Our target was a YraN family protein from Anaerotignum: MKNLRPQEGDTTTDKGGRGETLAAKQMQKMGYEILERNFHALRGEIDIIAKKENTIVFTEVKYRKNETMGTPAEAVDSRKQQNIIRAAKAYIAQECLMEMGYDFRFDVAEVLTSEEKTYFRYTEDAFRLSE

We started from this antibody Fv: VH: QVQLQESGAELVRPGASVKLSCKASGYTYTDSSMNWVKQRPGQGLEWIGNIDTRDDKINYNQKFKDKATLTVDKSSNTAYIQLSSPTSEDSAVYYCTRTIFFFPYWGQGTTLTVSA VL: DIQLTQSPALMSASPGEKVTMTCSASSSVLDVYWYQQKPRSSPKPWIYLTSFLVSGVPARFSGSGSGTSYSLTISSMEAEDAATYYCQQSESGLYTFGGGTKLELK

Predicted complex (target, then binder):
Amino acid sequence: MKNLRPQEGDTTTDKGGRGETLAAKQMQKMGYEILERNFHALRGEIDIIAKKENTIVFTEVKYRKNETMGTPAEAVDSRKQQNIIRAAKAYIAQECLMEMGYDFRFDVAEVLTSEEKTYFRYTEDAFRLSE
Amino acid sequence: QVQLQESGAELVRPGASVKLSCKASGYTYTDSSMNWVKQRPGQGLEWIGNIDTRDDKINYNQKFKDKATLTVDKSSNTAYIQLSSPTSEDSAVYYCTRTIFFFPYWGQGTTLTVSA
Amino acid sequence: DIQLTQSPALMSASPGEKVTMTCSASSSVLDVYWYQQKPRSSPKPWIYLTSFLVSGVPARFSGSGSGTSYSLTISSMEAEDAATYYCQQSESGLYTFGGGTKLELK
């Protein structure tokens, strides 16, 4: 599980869209191929869908505009998890992925902004399809 | 391509412990569960349980909790089911199957016959 | 635990006939999954997420339903469709199969 990494930050006025774009760019630096952003299905939404090696990841992006640093990683609540899982199942079906031998993983990316600095924290395997 | 290769047919006497195997290839134990399913001759499918390879948690159908013991050897990518004190009621085909959110991958099945 | 009841347990159909079989859940589920099994063969995934056909499944098959009531339909029976069909649910990580519907060619 990767720790928060300090990053020389930009001032941002659109925290939602800029945060997802930052998360996508950081994931690309980590070796992920971005497949889709803001996927909606079955009343759920997935912020980023990506692939690395034989794994398809469904990543929730969380924004923390709190100027307090060092808090523990924020968990995705149970209802949000279920909504993300539902959308992931729809994506797997729509893209015909289930017979291709992929692994599937649910991750969380946290984008923290404090005094013009931006930090990125990435949690692999935060929850599962069967939860 | 995902493949699940099960061990060969077994004939055992009542009470003789038996252990069946399922070797997986084409995937690693990362974020899926290996499951076992029982099917008696001419009967339907019964889920026995699974082992979650991320945290090694084992979930059993309560019907099989005292009958079956599930294990996995991650180094050989092989799952096992051990049946304690087999009786004729345990004569069945035993399938291994990988879960994503249903069962897209099935082994060929292992026939277990418990003689009288 | 959620119980699945399939009806009918046994049915026959002539080539070209429309076939419908049902899967009833003891309490509401989000989706069901269907498997086709022929003698001496492993079950094959057939329909997932209630209505999505597995790759290679003929378009004459369809699935529908919600809540506690689900069905599998064959618009026009073919000889190769003779098999046993099982429904399955996976709420809360516990897997339950229906008792099966055996479909025979008349």

Binder residues carry HC or LC, for heavy or light chain, and are numbered sequentially along each chain; unlabelled residues are the target's. Every structure and binding verdict here came from computation, not experiment.

The site spanned a helix bearing Lys89, Ile92 and Ala93, a loop with Met98, a strand around Asp103, and a tail including Asp125 and Arg128. CDR-H3 covered the hydrophobic middle, CDR-H2 faced the tail, and the light chain met the helix.

## Mutant 1

HC D31K replaced an aspartate beside Asp103 and Phe104, and HC F101M a ring against Lys89, Ile92 and Leu129. Predicted binding after these substitutions was weaker. No reliable pose emerged, so contacts could not explain why.

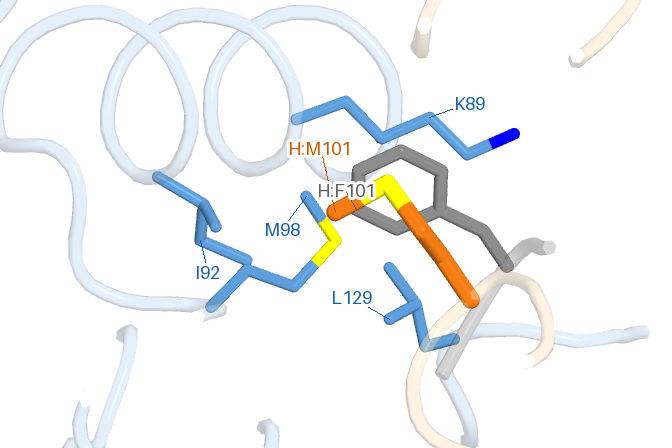
HC F101M near Lys89, Ile92, Met98 and Leu129, with the old side chain gray, the new orange and target residues blue. Throughout, dashed lines are the polar contacts of just the one model drawn; the description keeps to bonds found in a majority of the models.

## Mutant 2

LC L30D changed a leucine grazing Arg86, and LC V54I a valine grazing Met98 and Glu99. Carrying both, the binder was predicted to bind better, and became the current lead. The aspartate formed a salt bridge with Arg86, a plausible source of the gain, while the isoleucine stayed peripheral.

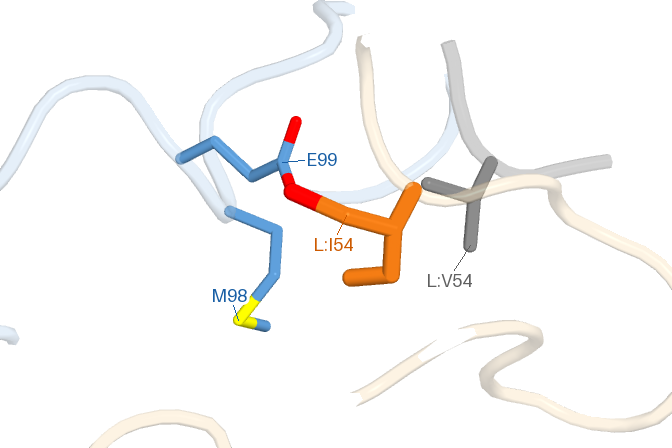
LC V54I beside Met98 and Glu99.

## Mutant 3

HC D52Y replaced a CDR-H2 aspartate salt-bridged to Arg128. The bottom line was greatly improved predicted binding, and we kept it. The tyrosine lay against Arg128, and the pose shifted, letting HC Asp31 reach Thr55 and Arg105. Aromatic rings pair well with arginine's flat, charged end, which may explain the gain.

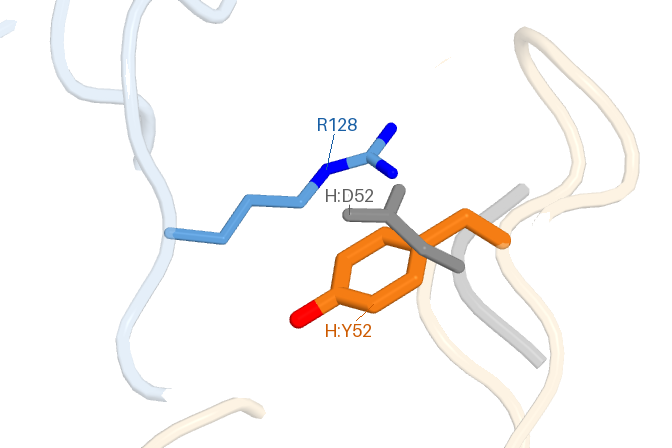
HC D52Y at Arg128, with the old binder laid onto the new pose.

## Mutant 4

HC D55G removed another aspartate paired with Arg128, while HC F102Y added a hydroxyl to a ring on Met98. Were the binder to take these on, the expected result would be a large loss of binding. The tyrosine still met Met98, but glycine held no contact, so the missing salt bridge was the likelier cause.

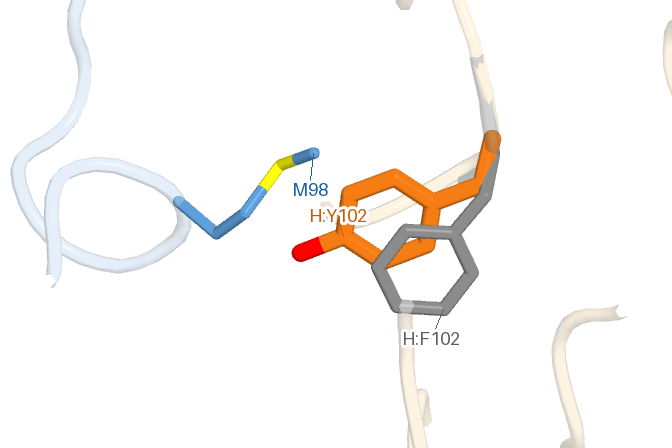
HC F102Y beside Met98.

## Mutant 5

HC R54Q replaced an arginine bridging to Glu124 and Asp125, and HC T28S a threonine without a stable partner. LC S55F changed a serine hydrogen-bonded to Glu99, and LC Y95R a tyrosine brushing Leu129. Against the current lead, the set sharply lowered predicted affinity. Glutamine lost both salt bridges, phenylalanine kept only the backbone bond to Glu99, and the others made glancing contacts. Losing partners for the target's acids probably hurt.

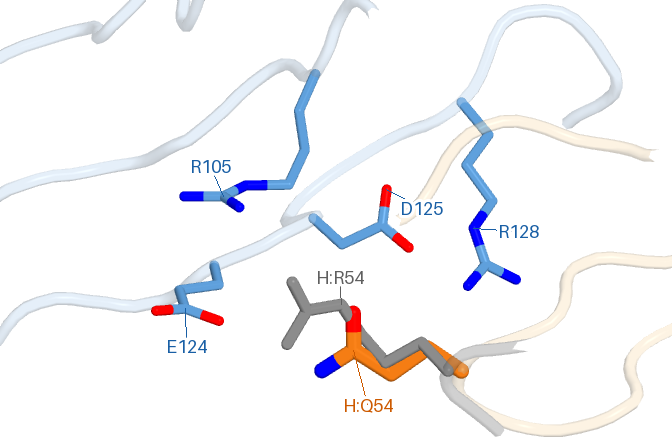
HC R54Q among Arg105, Glu124, Asp125 and Arg128.

## Mutant 6

HC D31A removed an aspartate contacting Thr55, Asp103 and Arg105. HC S32M, HC P104Y and LC S90D replaced residues skimming Asp103, Met98 and Leu129, respectively. Modelled binding afterwards was stronger, and all four entered the current lead.

HC Ala31 and HC Met32 hydrogen-bonded to Asp103 through their backbones, HC Tyr104 covered Met98 and bonded to Glu99, and LC Asp90 paired with Lys89. These gains, with less repulsion near Asp103, apparently outweighed the lost salt bridges of HC Asp31 and HC Arg98, though no substitution could be credited alone.

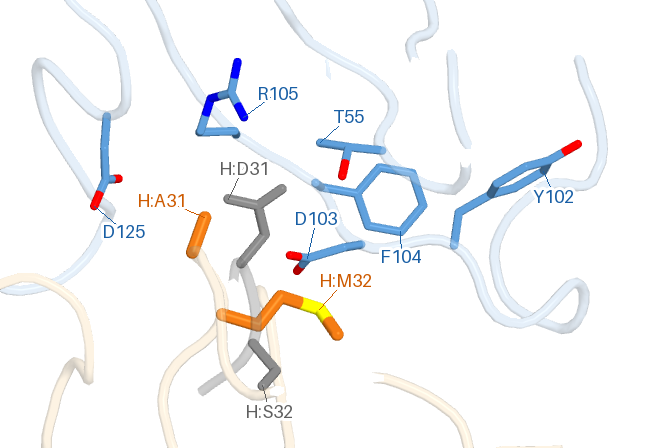
HC D31A and HC S32M near Thr55, Asp103, Phe104 and Arg105.

## Mutant 7

HC Y27F, HC Y52W and HC F102R altered rings touching Asn54, the Arg128 and Ser130 pair, and Met98, respectively. HC R98S replaced an arginine by now without a regular partner. Carrying these, the binder was predicted to bind far worse. With no trustworthy pose, the cause remained open.

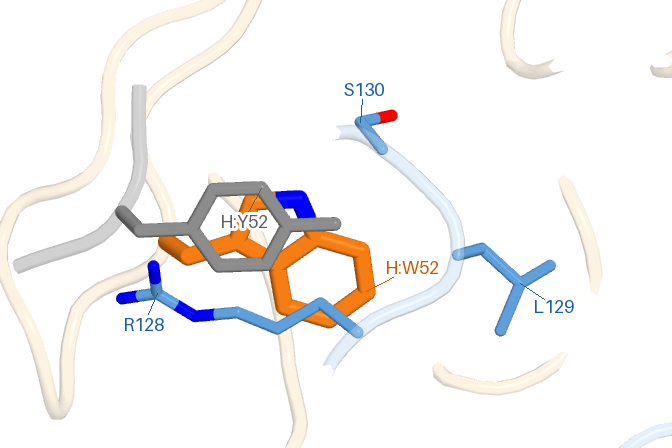
HC Y52W near Arg128, Leu129 and Ser130, with the mutant laid onto the earlier design's pose.

## Mutant 8

HC F101D replaced the ring among Lys89, Ile92, Met98 and Leu129, and HC Y105L a tyrosine bonded to the Gly101 backbone. LC D30W and LC S55H changed partners of Arg86 and Glu99. The computed verdict was much poorer binding. HC Asp101 gained a salt bridge to Lys89 but left Ile92 and Met98, the tryptophan met Arg86 without pairing its charge, and leucine and histidine disengaged. One new bridge seemingly could not repay those losses.

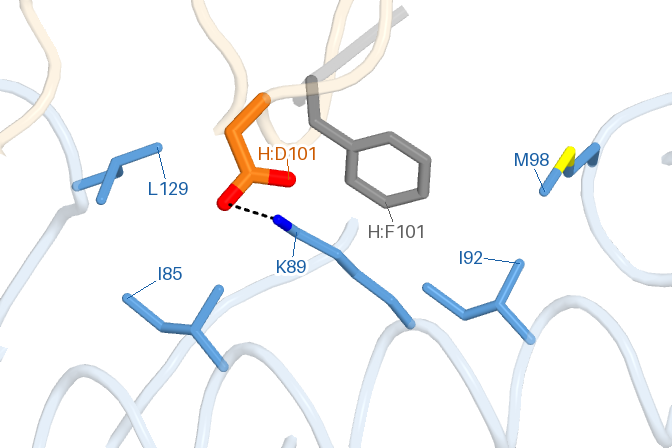
HC F101D among Ile85, Lys89, Ile92, Met98 and Leu129.

## Mutant 9

LC I54V reverted an isoleucine now resting on Glu99. Adopting it would leave predicted binding about unchanged, so the isoleucine stayed. Valine only brushed Glu99, suggesting that this contact mattered little and that LC L30D had driven the gain in mutant 2.

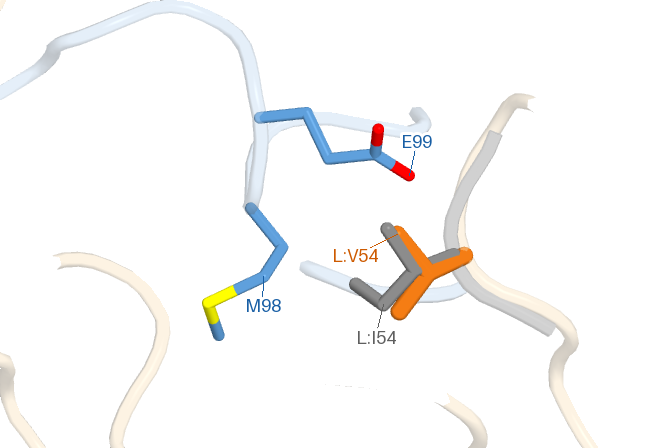
LC I54V beside Met98 and Glu99.

## Mutant 10

HC R54E and HC D55S changed the partners of Asp125 and Arg128. HC I100T replaced an isoleucine on Phe104 and Phe106, and HC Y104N the tyrosine on Met98 and Glu99. Relative to the current lead, they greatly lowered modelled affinity. Glutamate disengaged, perhaps repelled by Asp125, and serine offered Arg128 only a hydrogen bond. Threonine and asparagine kept faint contacts, so lost hydrophobic packing probably contributed too.

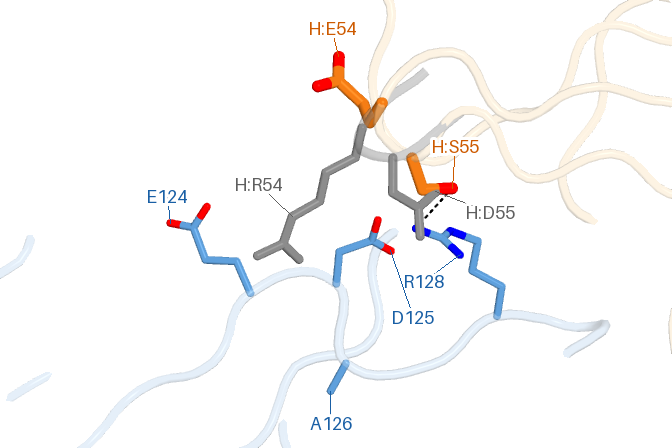
HC R54E and HC D55S near Glu124, Asp125 and Arg128.

## Mutant 11

HC D55E lengthened the acid paired with Arg128, and LC G93L replaced a glycine whose backbone bonded to Ser130. Predicted binding after this pair was much weaker. Glutamate lost Arg128, and leucine leaned on Ser130 without the hydrogen bond, while HC Asn50 and HC Asn59 lost that serine. The extra length, crowding at Ser130, or both may have been responsible.

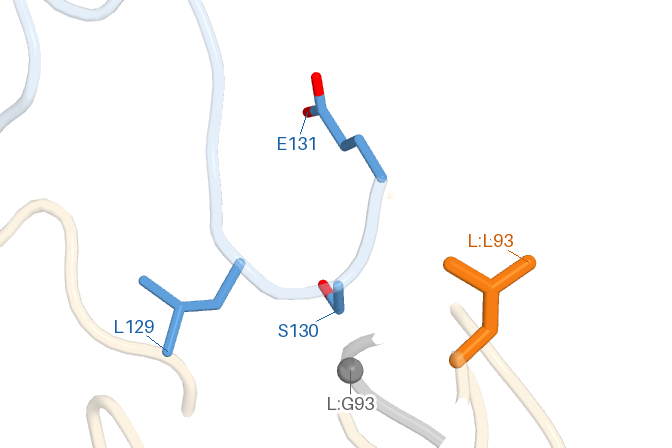
LC G93L beside Leu129, Ser130 and Glu131.

## Mutant 12

HC Y52D reverted the tyrosine lying against Arg128 and bonded to the Ser130 backbone. Carrying it, the binder was expected to bind far worse than the current lead. Aspartate regained its salt bridge to Arg128 but lost Ser130, and some CDR-H1 contacts disappeared. As in mutant 3, the ring seemed to support the wider pose better than a charge did.

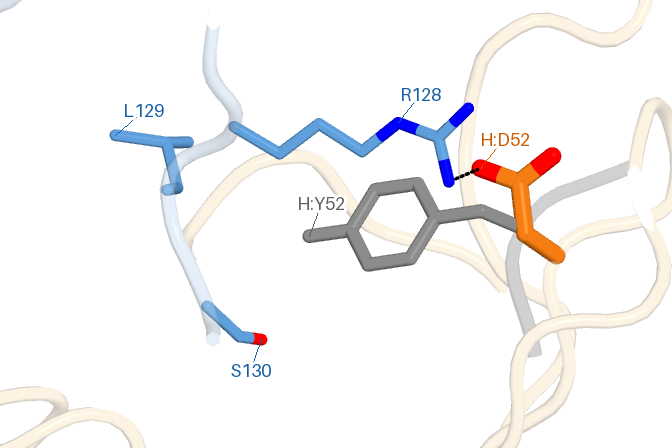
HC Y52D beside Arg128, Leu129 and Ser130.

## Mutant 13

HC R54Y replaced the arginine against Asp125, and HC K57R a lysine bonded to the Glu131 backbone. The upshot was much poorer predicted binding. Tyrosine scarcely reached Asp125, while the new arginine bridged to Glu131 but sat close to Arg128. That repulsion and the weakened Asp125 contact were both plausible causes.

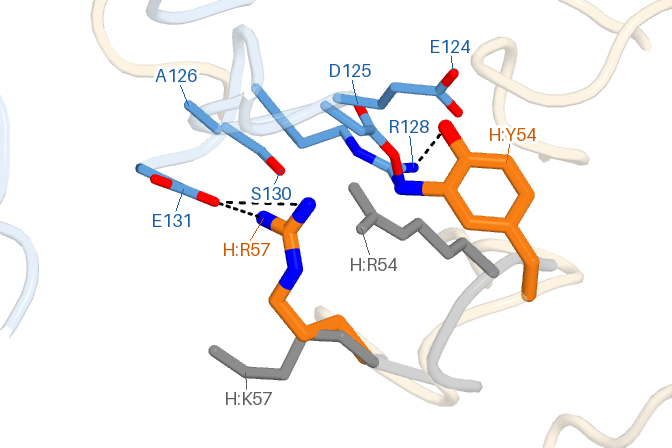
HC R54Y and HC K57R near Asp125, Arg128 and Glu131.

## Mutant 14

LC S92N changed a CDR-L3 serine at the fringe of Leu129 and Ser130. Were the binder to take it on, we would expect essentially no change in binding, and the current lead stood. Asparagine added only a glancing contact with Gln82, presumably too little to matter.

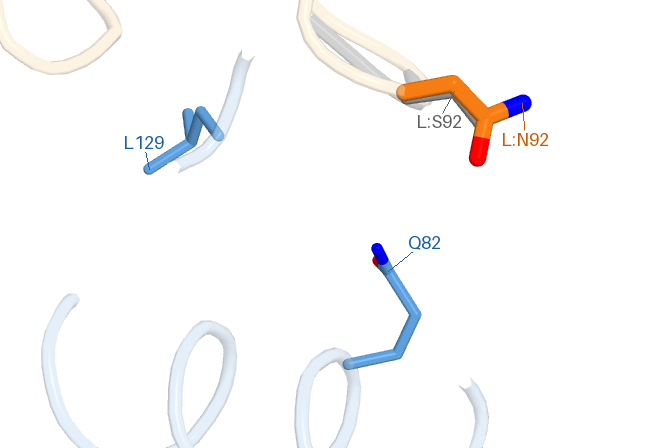
LC S92N near Gln82 and Leu129.

## Mutant 15

LC F52V removed a CDR-L2 ring resting on Ala93. With the current lead as the baseline, predicted affinity stayed about level, and the substitution was not kept. Valine hardly reached Ala93, suggesting that the ring had contributed little.

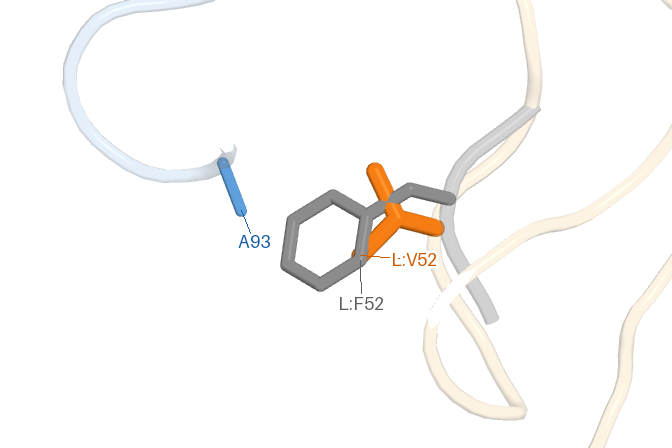
LC F52V beside Ala93.

## What the predictions favored

Mutant 6 was the overall best, predicted to bind far better than the start. It carried HC D31A, S32M, D52Y and P104Y, with LC L30D, V54I and S90D.

Its sequence was: VH: QVQLQESGAELVRPGASVKLSCKASGYTYTAMSMNWVKQRPGQGLEWIGNIYTRDDKINYNQKFKDKATLTVDKSSNTAYIQLSSPTSEDSAVYYCTRTIFFFYYWGQGTTLTVSA VL: DIQLTQSPALMSASPGEKVTMTCSASSSVDDVYWYQQKPRSSPKPWIYLTSFLISGVPARFSGSGSGTSYSLTISSMEAEDAATYYCQQDESGLYTFGGGTKLELK

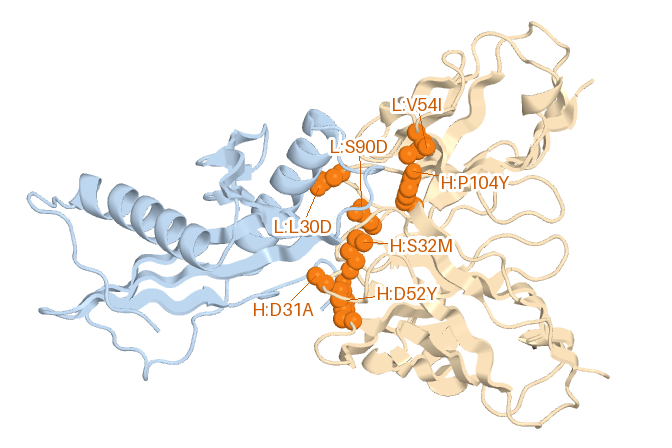
The whole final complex, with the target pale blue, the binder pale orange and side chains differing from the start as orange spheres.

Most clearly, the predictions favored HC Tyr52 against Arg128 and Ser130, even over a salt-bridging aspartate. Evidence for the other anchors came from combined substitutions and was less certain. It favored a hydrophobic centre, with HC Ile100 on Phe104 and Phe106, and HC Phe101, HC Phe102 and HC Tyr104 around Met98. At the rim it favored complementary charges: HC Arg54 by Asp125, HC Asp55 at Arg128, LC Asp30 at Arg86 and LC Asp90 at Lys89. Hydrogen bonds completed the fit, from the CDR-H1 backbone to Asp103, LC Ser55 to Glu99 and LC Gly93 to Ser130.

LC positions 52, 54 and 92 tolerated the substitutions tried. The predictions argued against polar replacements in the centre, bulk at LC positions 55 and 93, and replacing HC Arg54 or HC Asp55, even with a longer acid for the latter.